Researcher: The target is a peptidase M20 dimerisation domain-containing protein from Pseudomonadota.

Target sequence: MLVRANVGVIWFQVHVRGRPVHVREAGEGANAIEAAYRLNGSLKELEAKWNARRGDFRYFEDLDHPINFNVGKIAGGDWASSVPAWCTLDVRAAIYPGVDPRDAAREIEECLELSSRKGPVFI

Starting minibinder: DKYFIRVFIVGLFYDELDPDASEEEKEKYFEELVERVKNRKDLSDDDIERAIKMLQEIFEEEFGLVPYFEIKRN

Computed backbone of the complex, before any changes:
Amino acid sequence: MLVRANVGVIWFQVHVRGRPVHVREAGEGANAIEAAYRLNGSLKELEAKWNARRGDFRYFEDLDHPINFNVGKIAGGDWASSVPAWCTLDVRAAIYPGVDPRDAAREIEECLELSSRKGPVFI
Amino acid sequence: DKYFIRVFIVGLFYDELDPDASEEEKEKYFEELVERVKNRKDLSDDDIERAIKMLQEIFEEEFGLVPYFEIKRN
């Protein structure tokens, strides 16, 4: 059997769109940059979950942190006095060999969907 | 909802391309991905531009390809 040490990769971009809310009725506004911070927190939790699975993958069980989600770029907003209505994250995520990239992508999408429901962005 | 969140999975299509693909096959794949982004109705023009820029960066860094491509808006 050949030894395979290479991980697969998913590159993805998260697009967050906010909208103005009436200050008196919504309290905190729909700040797209702050929503992106919360989404990144959820991505870090998913990363930890994937690393906890390393024992299921031959040649990875002895590595400390074989799976990295790297947020390589973030951009959002227009200027300091405006509540930002947009933010994007550019992310590179490693996946274990033998994992179907479509299943991994679905898990990422579900993570982000659930995280978006928990924030103050819902009315 | 107050927000909408869209995830554009770019690298998934990378796993579907043979690592030994020719330069022509890589360029065709890039153009297909660009067309998919341009056809997303849930993305603003600015978001489309940002997604295409990420695709260009991926193809330059992972495939060593510098696609010659001008984006024309519909």

Modeller: All structures and binding outcomes here are predictions, unsupported by any experiment.

Researcher: Do p.Phe8Lys and p.Gly11Phe together make the binder bind better?

Modeller: No, predicted binding is far worse. In the starting design, these strand residues make backbone hydrogen bonds to the target's Gln13 and Trp11, respectively. The variant has no reliable placement, so the strand pairing may be disrupted, but neither replacement can be blamed individually.

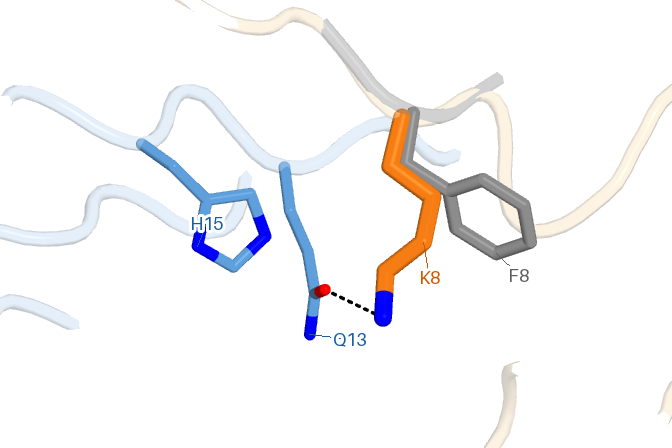
The p.Phe8Lys site, with the old side chain gray, the new one orange and target Gln13 and His15 blue. In every panel, a dashed line is a polar contact in that particular model; the discussion ignores those that don't recur across predictions.

Researcher: Is the design with p.Lys2Trp and p.Arg50Tyr predicted to be the better binder?

Modeller: No, predicted far worse. The binder's Lys2 only grazes the target, while its helical Arg50 lies against target Trp86 and Thr88 and has a backbone hydrogen bond with Gln13. Arg50 has more to lose, but without a trustworthy new structure the cause stays open.

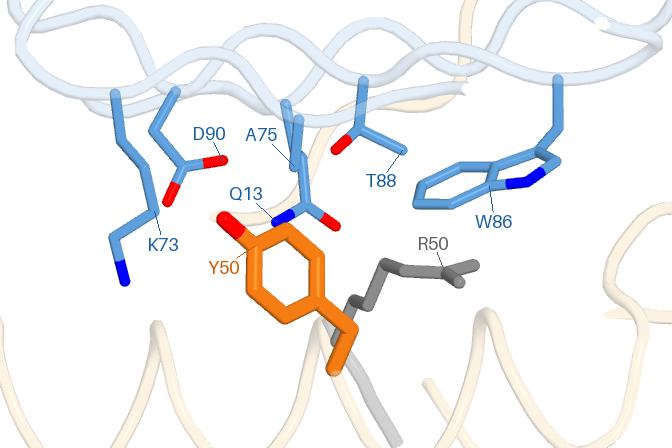
The p.Arg50Tyr variant laid onto the earlier pose, near target Gln13, Trp86 and Thr88.

Researcher: What would you expect from p.Asp47Asn?

Modeller: Expect roughly unchanged binding. Asp47, on the binder's second helix, rests against target His15 and forms a salt bridge with Arg17. Neutral asparagine, similar in size, keeps the first contact and loses the bridge, suggesting that the charge is dispensable in this design.

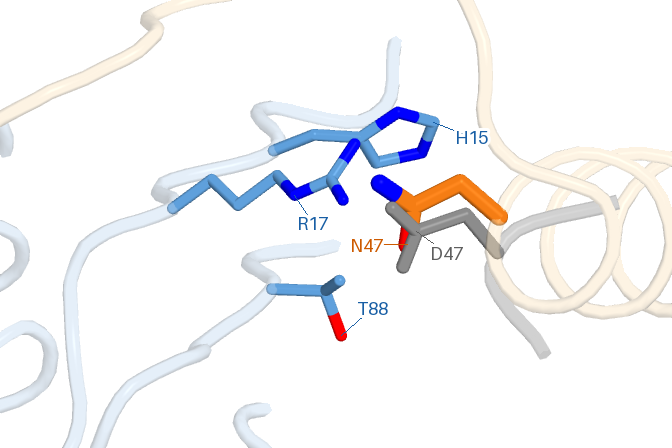
The p.Asp47Asn site beside target His15, Arg17 and Thr88.

Researcher: Would p.Tyr3Glu make the binder better?

Modeller: Probably not; the prediction looks unchanged. The binder's loop residue Tyr3 hydrogen-bonds to the backbone of target Ala30 and contacts Ala30, Ala35 and Val121. Glutamate merely brushes target Arg19 and Val121, and the binder shifts. The contacts don't explain why this costs so little.

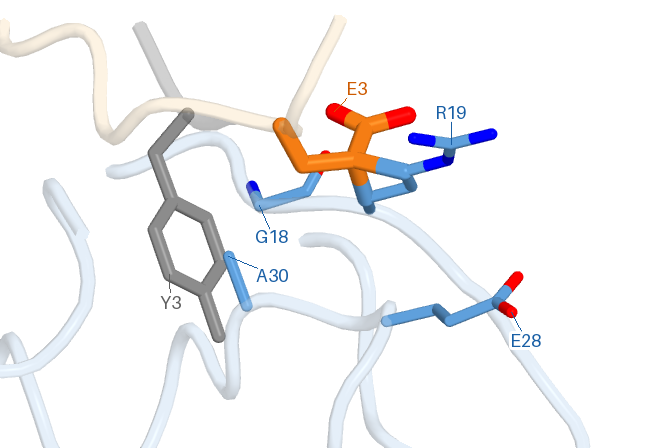
The p.Tyr3Glu site near target Arg19, Glu28 and Ala30, with the old binder laid onto the new pose.

Researcher: What does p.Tyr3Trp do to the strength of the complex?

Modeller: Nothing notable is predicted. Tryptophan gives up tyrosine's hydrogen bond but spreads across target Gly18, Ala30, Pro120 and Phe122. Since both an acid and a larger ring are tolerated, this position seems permissive.

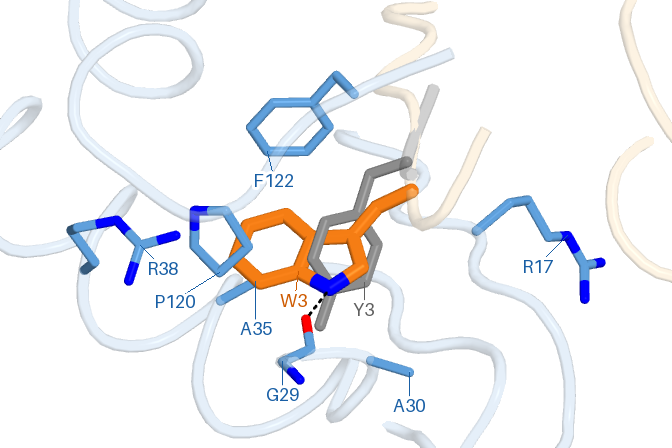
The p.Tyr3Trp site with target Ala30, Ala35, Pro120 and Phe122.

Researcher: Do p.Arg6Leu and p.Asp15Glu improve binding?

Modeller: No, predicted binding stays about the same. Binder position 6 trades its backbone pairing with target His15 for glancing contacts, and position 15 leaves target Pro101. The binder's Arg50 also comes away from target Thr88. These losses are apparently affordable.

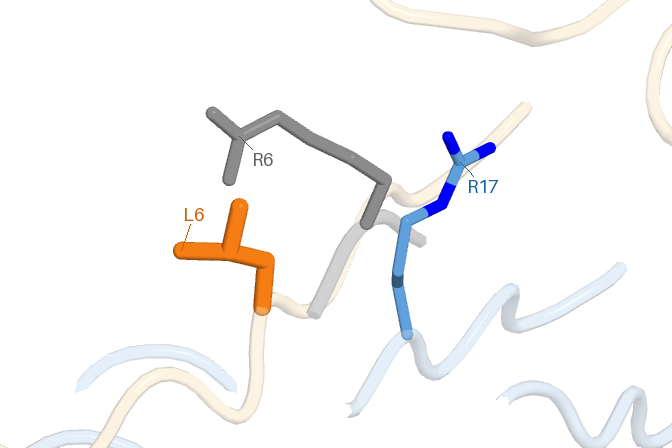
The p.Arg6Leu site by target Arg17, with the old binder laid onto the new pose.

Researcher: Is the variant with p.Ile5Leu and p.Arg50Tyr predicted to bind better?

Modeller: No, predicted worse. Leu5 keeps target Val16 but exchanges Leu39 and Ser116 for Ala30, Ala32 and Val121. Tyr50 meets target Lys73 and Thr88, losing Trp86 and the Gln13 bond. The binder's Asp15, Leu43 and Ala51 lose contacts too. Both designs containing Tyr50 suffer, which makes it a suspect, though neither isolates it.

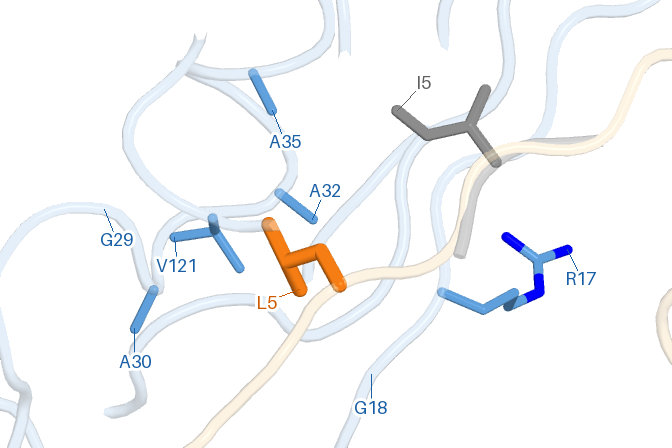
The p.Ile5Leu site near target Ala30, Ala32 and Val121, with the old binder laid onto the new pose.

Researcher: What should I expect from p.Ser44Trp with p.Met54Tyr?

Modeller: Expect much weaker binding, likely. The binder's Ser44 hydrogen-bonds to target Arg17, and its Met54 nestles among target Trp11, Phe12, Gln13 and Asp90. No dependable arrangement emerges for the variant. Either new ring might crowd its site, or tyrosine's hydroxyl might be poorly accommodated.

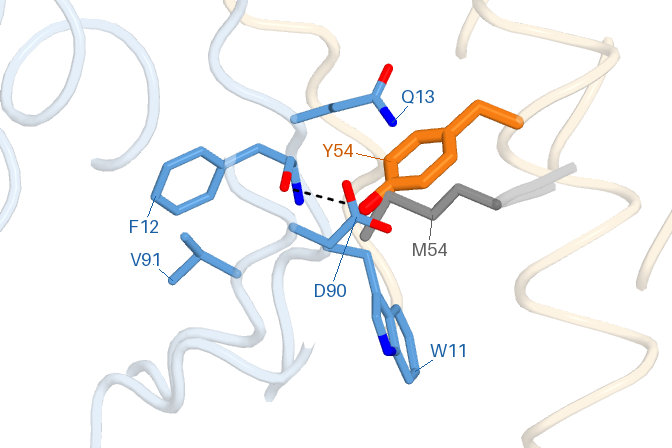
The p.Met54Tyr site among target Trp11, Phe12, Gln13 and Asp90.

Researcher: Would p.Ile9Ala with p.Leu43Ile make a better binder?

Modeller: Probably not; it looks worse in the prediction. The binder's Ile9 originally touches target Phe12 and Ala105, and its Leu43 touches target His15. The binder now repositions, with Ala9 making a backbone bond to target Val121 and Ile43 leaning on that same residue. Shrinking Ile9 may remove a hydrophobic anchor, though the two effects can't be separated.

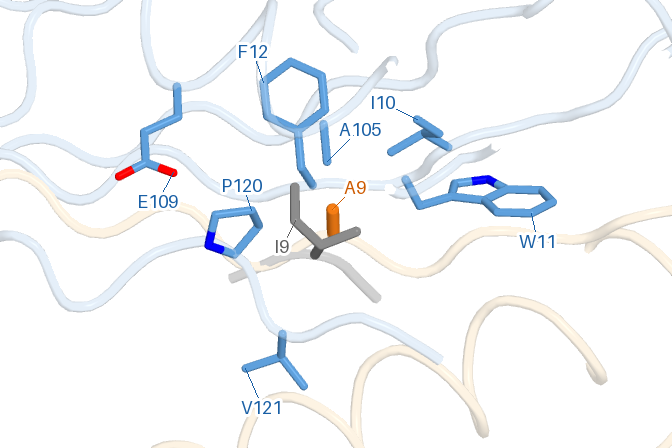
The p.Ile9Ala site with target Phe12, Ala105 and Val121.

Researcher: What does p.Met54Val alone do to the complex?

Modeller: It is predicted to weaken it greatly. The binder can no longer be placed with confidence. Valine is short, branched near the backbone and less suited to helices, so it plausibly fails to reach across target Trp11, Phe12, Gln13 and Asp90 as methionine does.

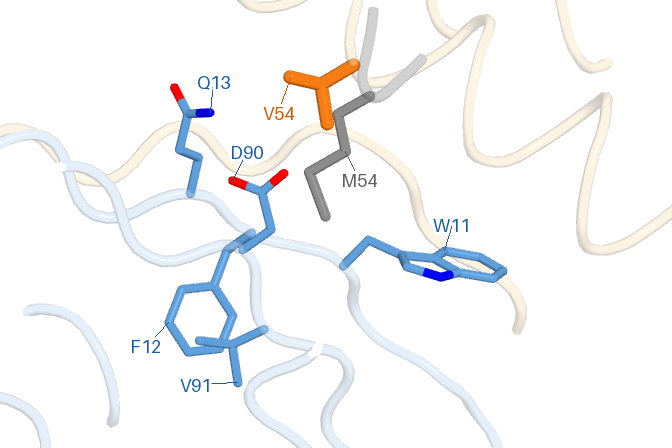
The p.Met54Val site among target Trp11, Phe12, Gln13 and Asp90.

Researcher: Do p.Arg36Lys and p.Asp47Glu improve binding?

Modeller: Yes, predicted binding goes up, and this design succeeds the starting one as the incumbent. Binder position 36 has no persistent target contact either way. Glu47 keeps the contact with target His15 and the Arg17 salt bridge. Elsewhere, binder Asp42 gains a backbone hydrogen bond to that arginine, while binder Asp15 leaves target Pro101. Glutamate's extra reach may improve the geometry, but the credit belongs to the pair.

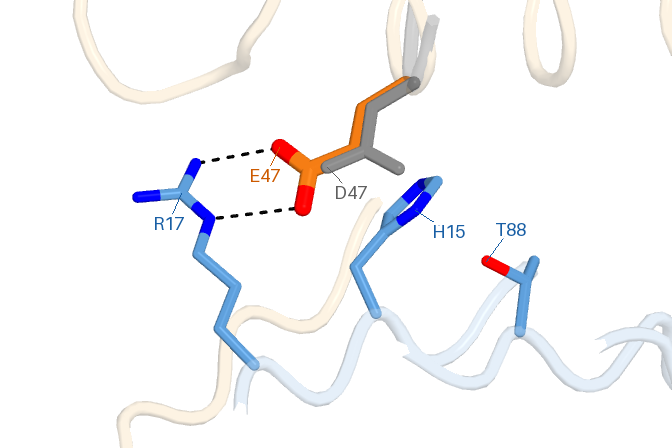
The p.Asp47Glu site beside target His15, Arg17 and Thr88.

Researcher: Is p.Gly11Phe, added to that incumbent, predicted to give a better binder?

Modeller: Yes, predicted better, and it is carried forward. Glycine offers only backbone pairing with target Trp11, whereas phenylalanine lies against Ile10, Phe12, Ala105, Ile108 and Glu109, a largely hydrophobic patch between the target's strand and helix. Covering it probably supplies the gain.

The strand pairing also slides by two residues, so binder Arg6 takes over from Phe4 opposite target Arg17. Binder Phe4 now meets target Arg19, and binder Ile5 leaves target Leu39 and Ser116 for Ala30. The earlier setback with Phe11 may therefore stem from Lys8 or the combination, although positions 36 and 47 also differ.

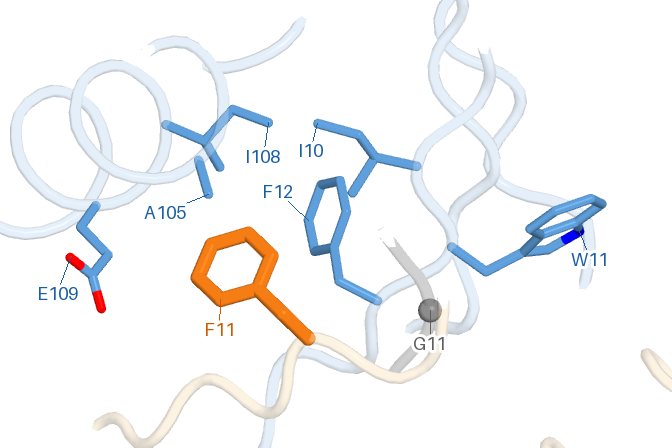
The p.Gly11Phe site near target Ile10, Phe12, Ala105 and Ile108, with the old binder laid onto the new pose.

Researcher: What would you expect if p.Ala51Thr were applied?

Modeller: Expect weaker binding than the incumbent's, likely. Threonine keeps alanine's backbone bond with target Gln13 and adds hydrogen bonds to Gln13 and His15. However, binder Phe13 loses its pairing with target Trp11, and binder Phe4 and Tyr14 lose target Arg19 and Ile10, respectively. Fitting a branched side chain into this helix may cost more than the new bonds return.

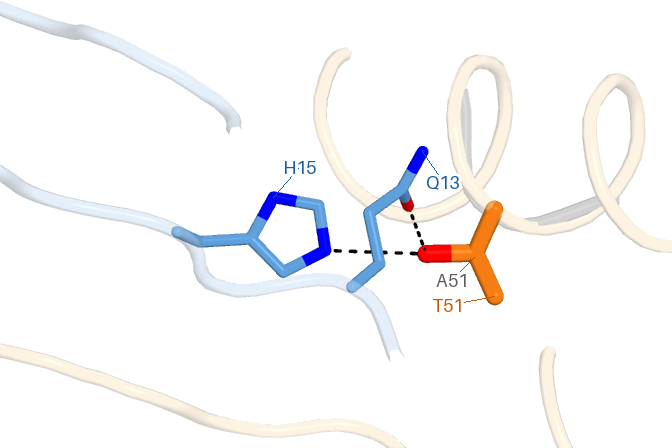
The p.Ala51Thr site beside target Gln13 and His15.

Researcher: Would p.Lys2Asn with p.Phe11Tyr make the binder better?

Modeller: Probably not; modelled binding looks worse. Binder position 2 loses only a faint touch on target Val121, but Tyr11 retains just Phe12 from the target patch that phenylalanine covers. Binder Phe4 also loses target Arg19. A hydroxyl probably suits that nonpolar patch poorly, though a contribution from Asn2 can't be excluded.

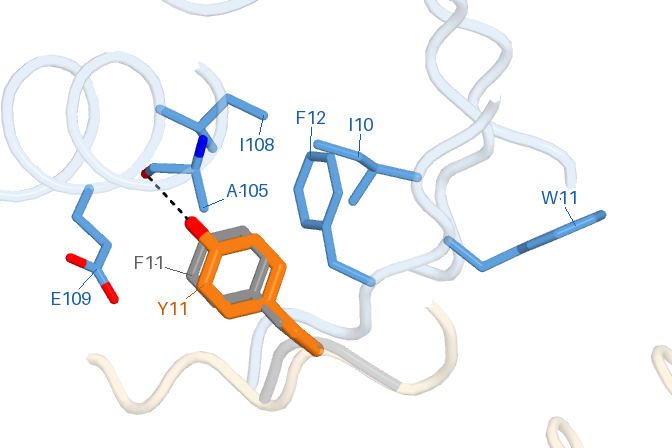
The p.Phe11Tyr site with target Ile10, Phe12, Ala105 and Ile108.

Researcher: What does p.Glu47Tyr do to the strength of the complex?

Modeller: It weakens it sharply in the prediction. Tyrosine still touches target His15 but cannot form the Arg17 salt bridge. The binder moves, and its Arg50 loses a hydrogen bond to target Thr88. Since neutral asparagine is tolerated in the starting design, the ring's bulk may matter more than the missing charge.

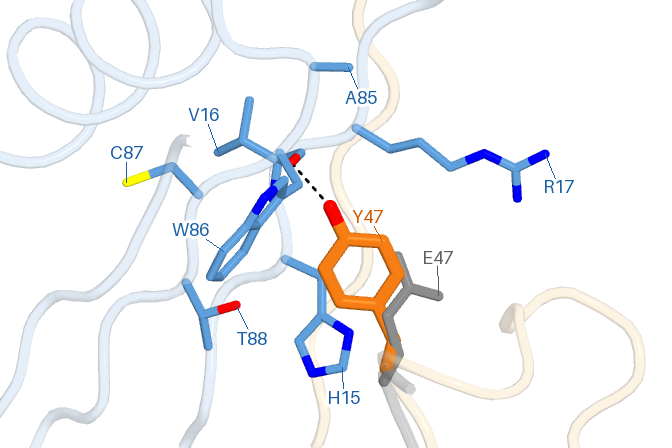
The p.Glu47Tyr site near target His15, Arg17, Trp86 and Thr88.

Researcher: Does p.Ile5Gly improve binding?

Modeller: No, it is predicted to bind worse. Glycine gains a backbone bond with target Arg17 but gives up isoleucine's contacts with Ala30 and Ala35. Farther along, binder Phe11 loses target Ile10, and binder Phe13 moves from target Trp11 to Ile10, Pro101 and Arg102. Isoleucine may help hold the adjoining strand in place.

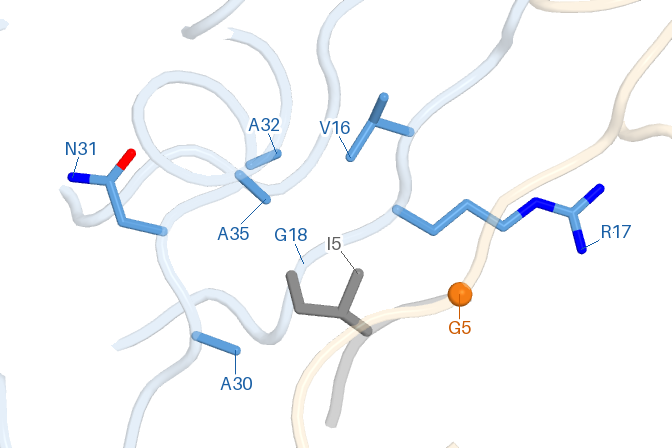
The p.Ile5Gly site with target Arg17, Ala30 and Ala35.

Researcher: Is the design with p.Phe4Asp and p.Met54Phe predicted to be better?

Modeller: No, predicted comparable, so the incumbent stays. Asp4 turns a packing contact with target Arg19 into a salt bridge and touches Ala30, while Phe54 keeps methionine's partners. The binder shifts, and its Phe13 leaves target Trp11. A nonpolar ring seems acceptable at position 54, although the two replacements could offset each other.

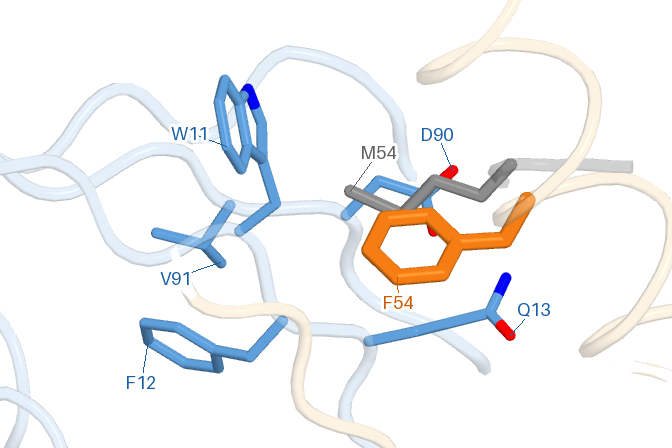
The p.Met54Phe site among target Trp11, Phe12, Gln13 and Asp90.

Researcher: Which design is best overall?

Modeller: The one carrying p.Gly11Phe, p.Arg36Lys and p.Asp47Glu. It is predicted to bind far better than the start, with a confidently modelled interface.

Its sequence: DKYFIRVFIVFLFYDELDPDASEEEKEKYFEELVEKVKNRKDLSDDEIERAIKMLQEIFEEEFGLVPYFEIKRN

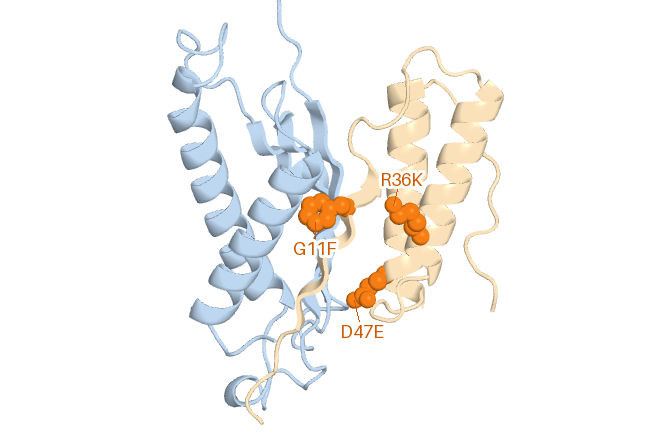
The whole final complex, with the target pale blue, the binder pale orange and side chains that differ from the start as orange spheres.

Researcher: What does this target want from a binder?

Modeller: The predictions favor a strand, binder residues 6 to 13, whose backbone pairs with target Arg17, His15, Gln13 and Trp11. Its hydrophobic Val7, Ile9 and Phe11 face the target's helices, with Ile5 packing just ahead of the strand. Phenylalanine at 11 is the only gain traced to a single replacement.

On the binder's second helix, they favor glutamate at 47 beside target His15 and Arg17, arginine at 50 against target Trp86 and Thr88, a small alanine at 51, and a long nonpolar side chain at 54, methionine or possibly phenylalanine. Binder position 3 appears forgiving, at least in the starting design.

They argue against glycine at 5, tyrosine at 47, threonine at 51 and valine at 54. Paired replacements also cast doubt on lysine at 8, alanine at 9, tryptophan at 44 and tyrosine at 11, 50 or 54. Overall, they favor keeping the strand paired and its hydrophobic side chains seated over adding hydrogen bonds that disturb that fit.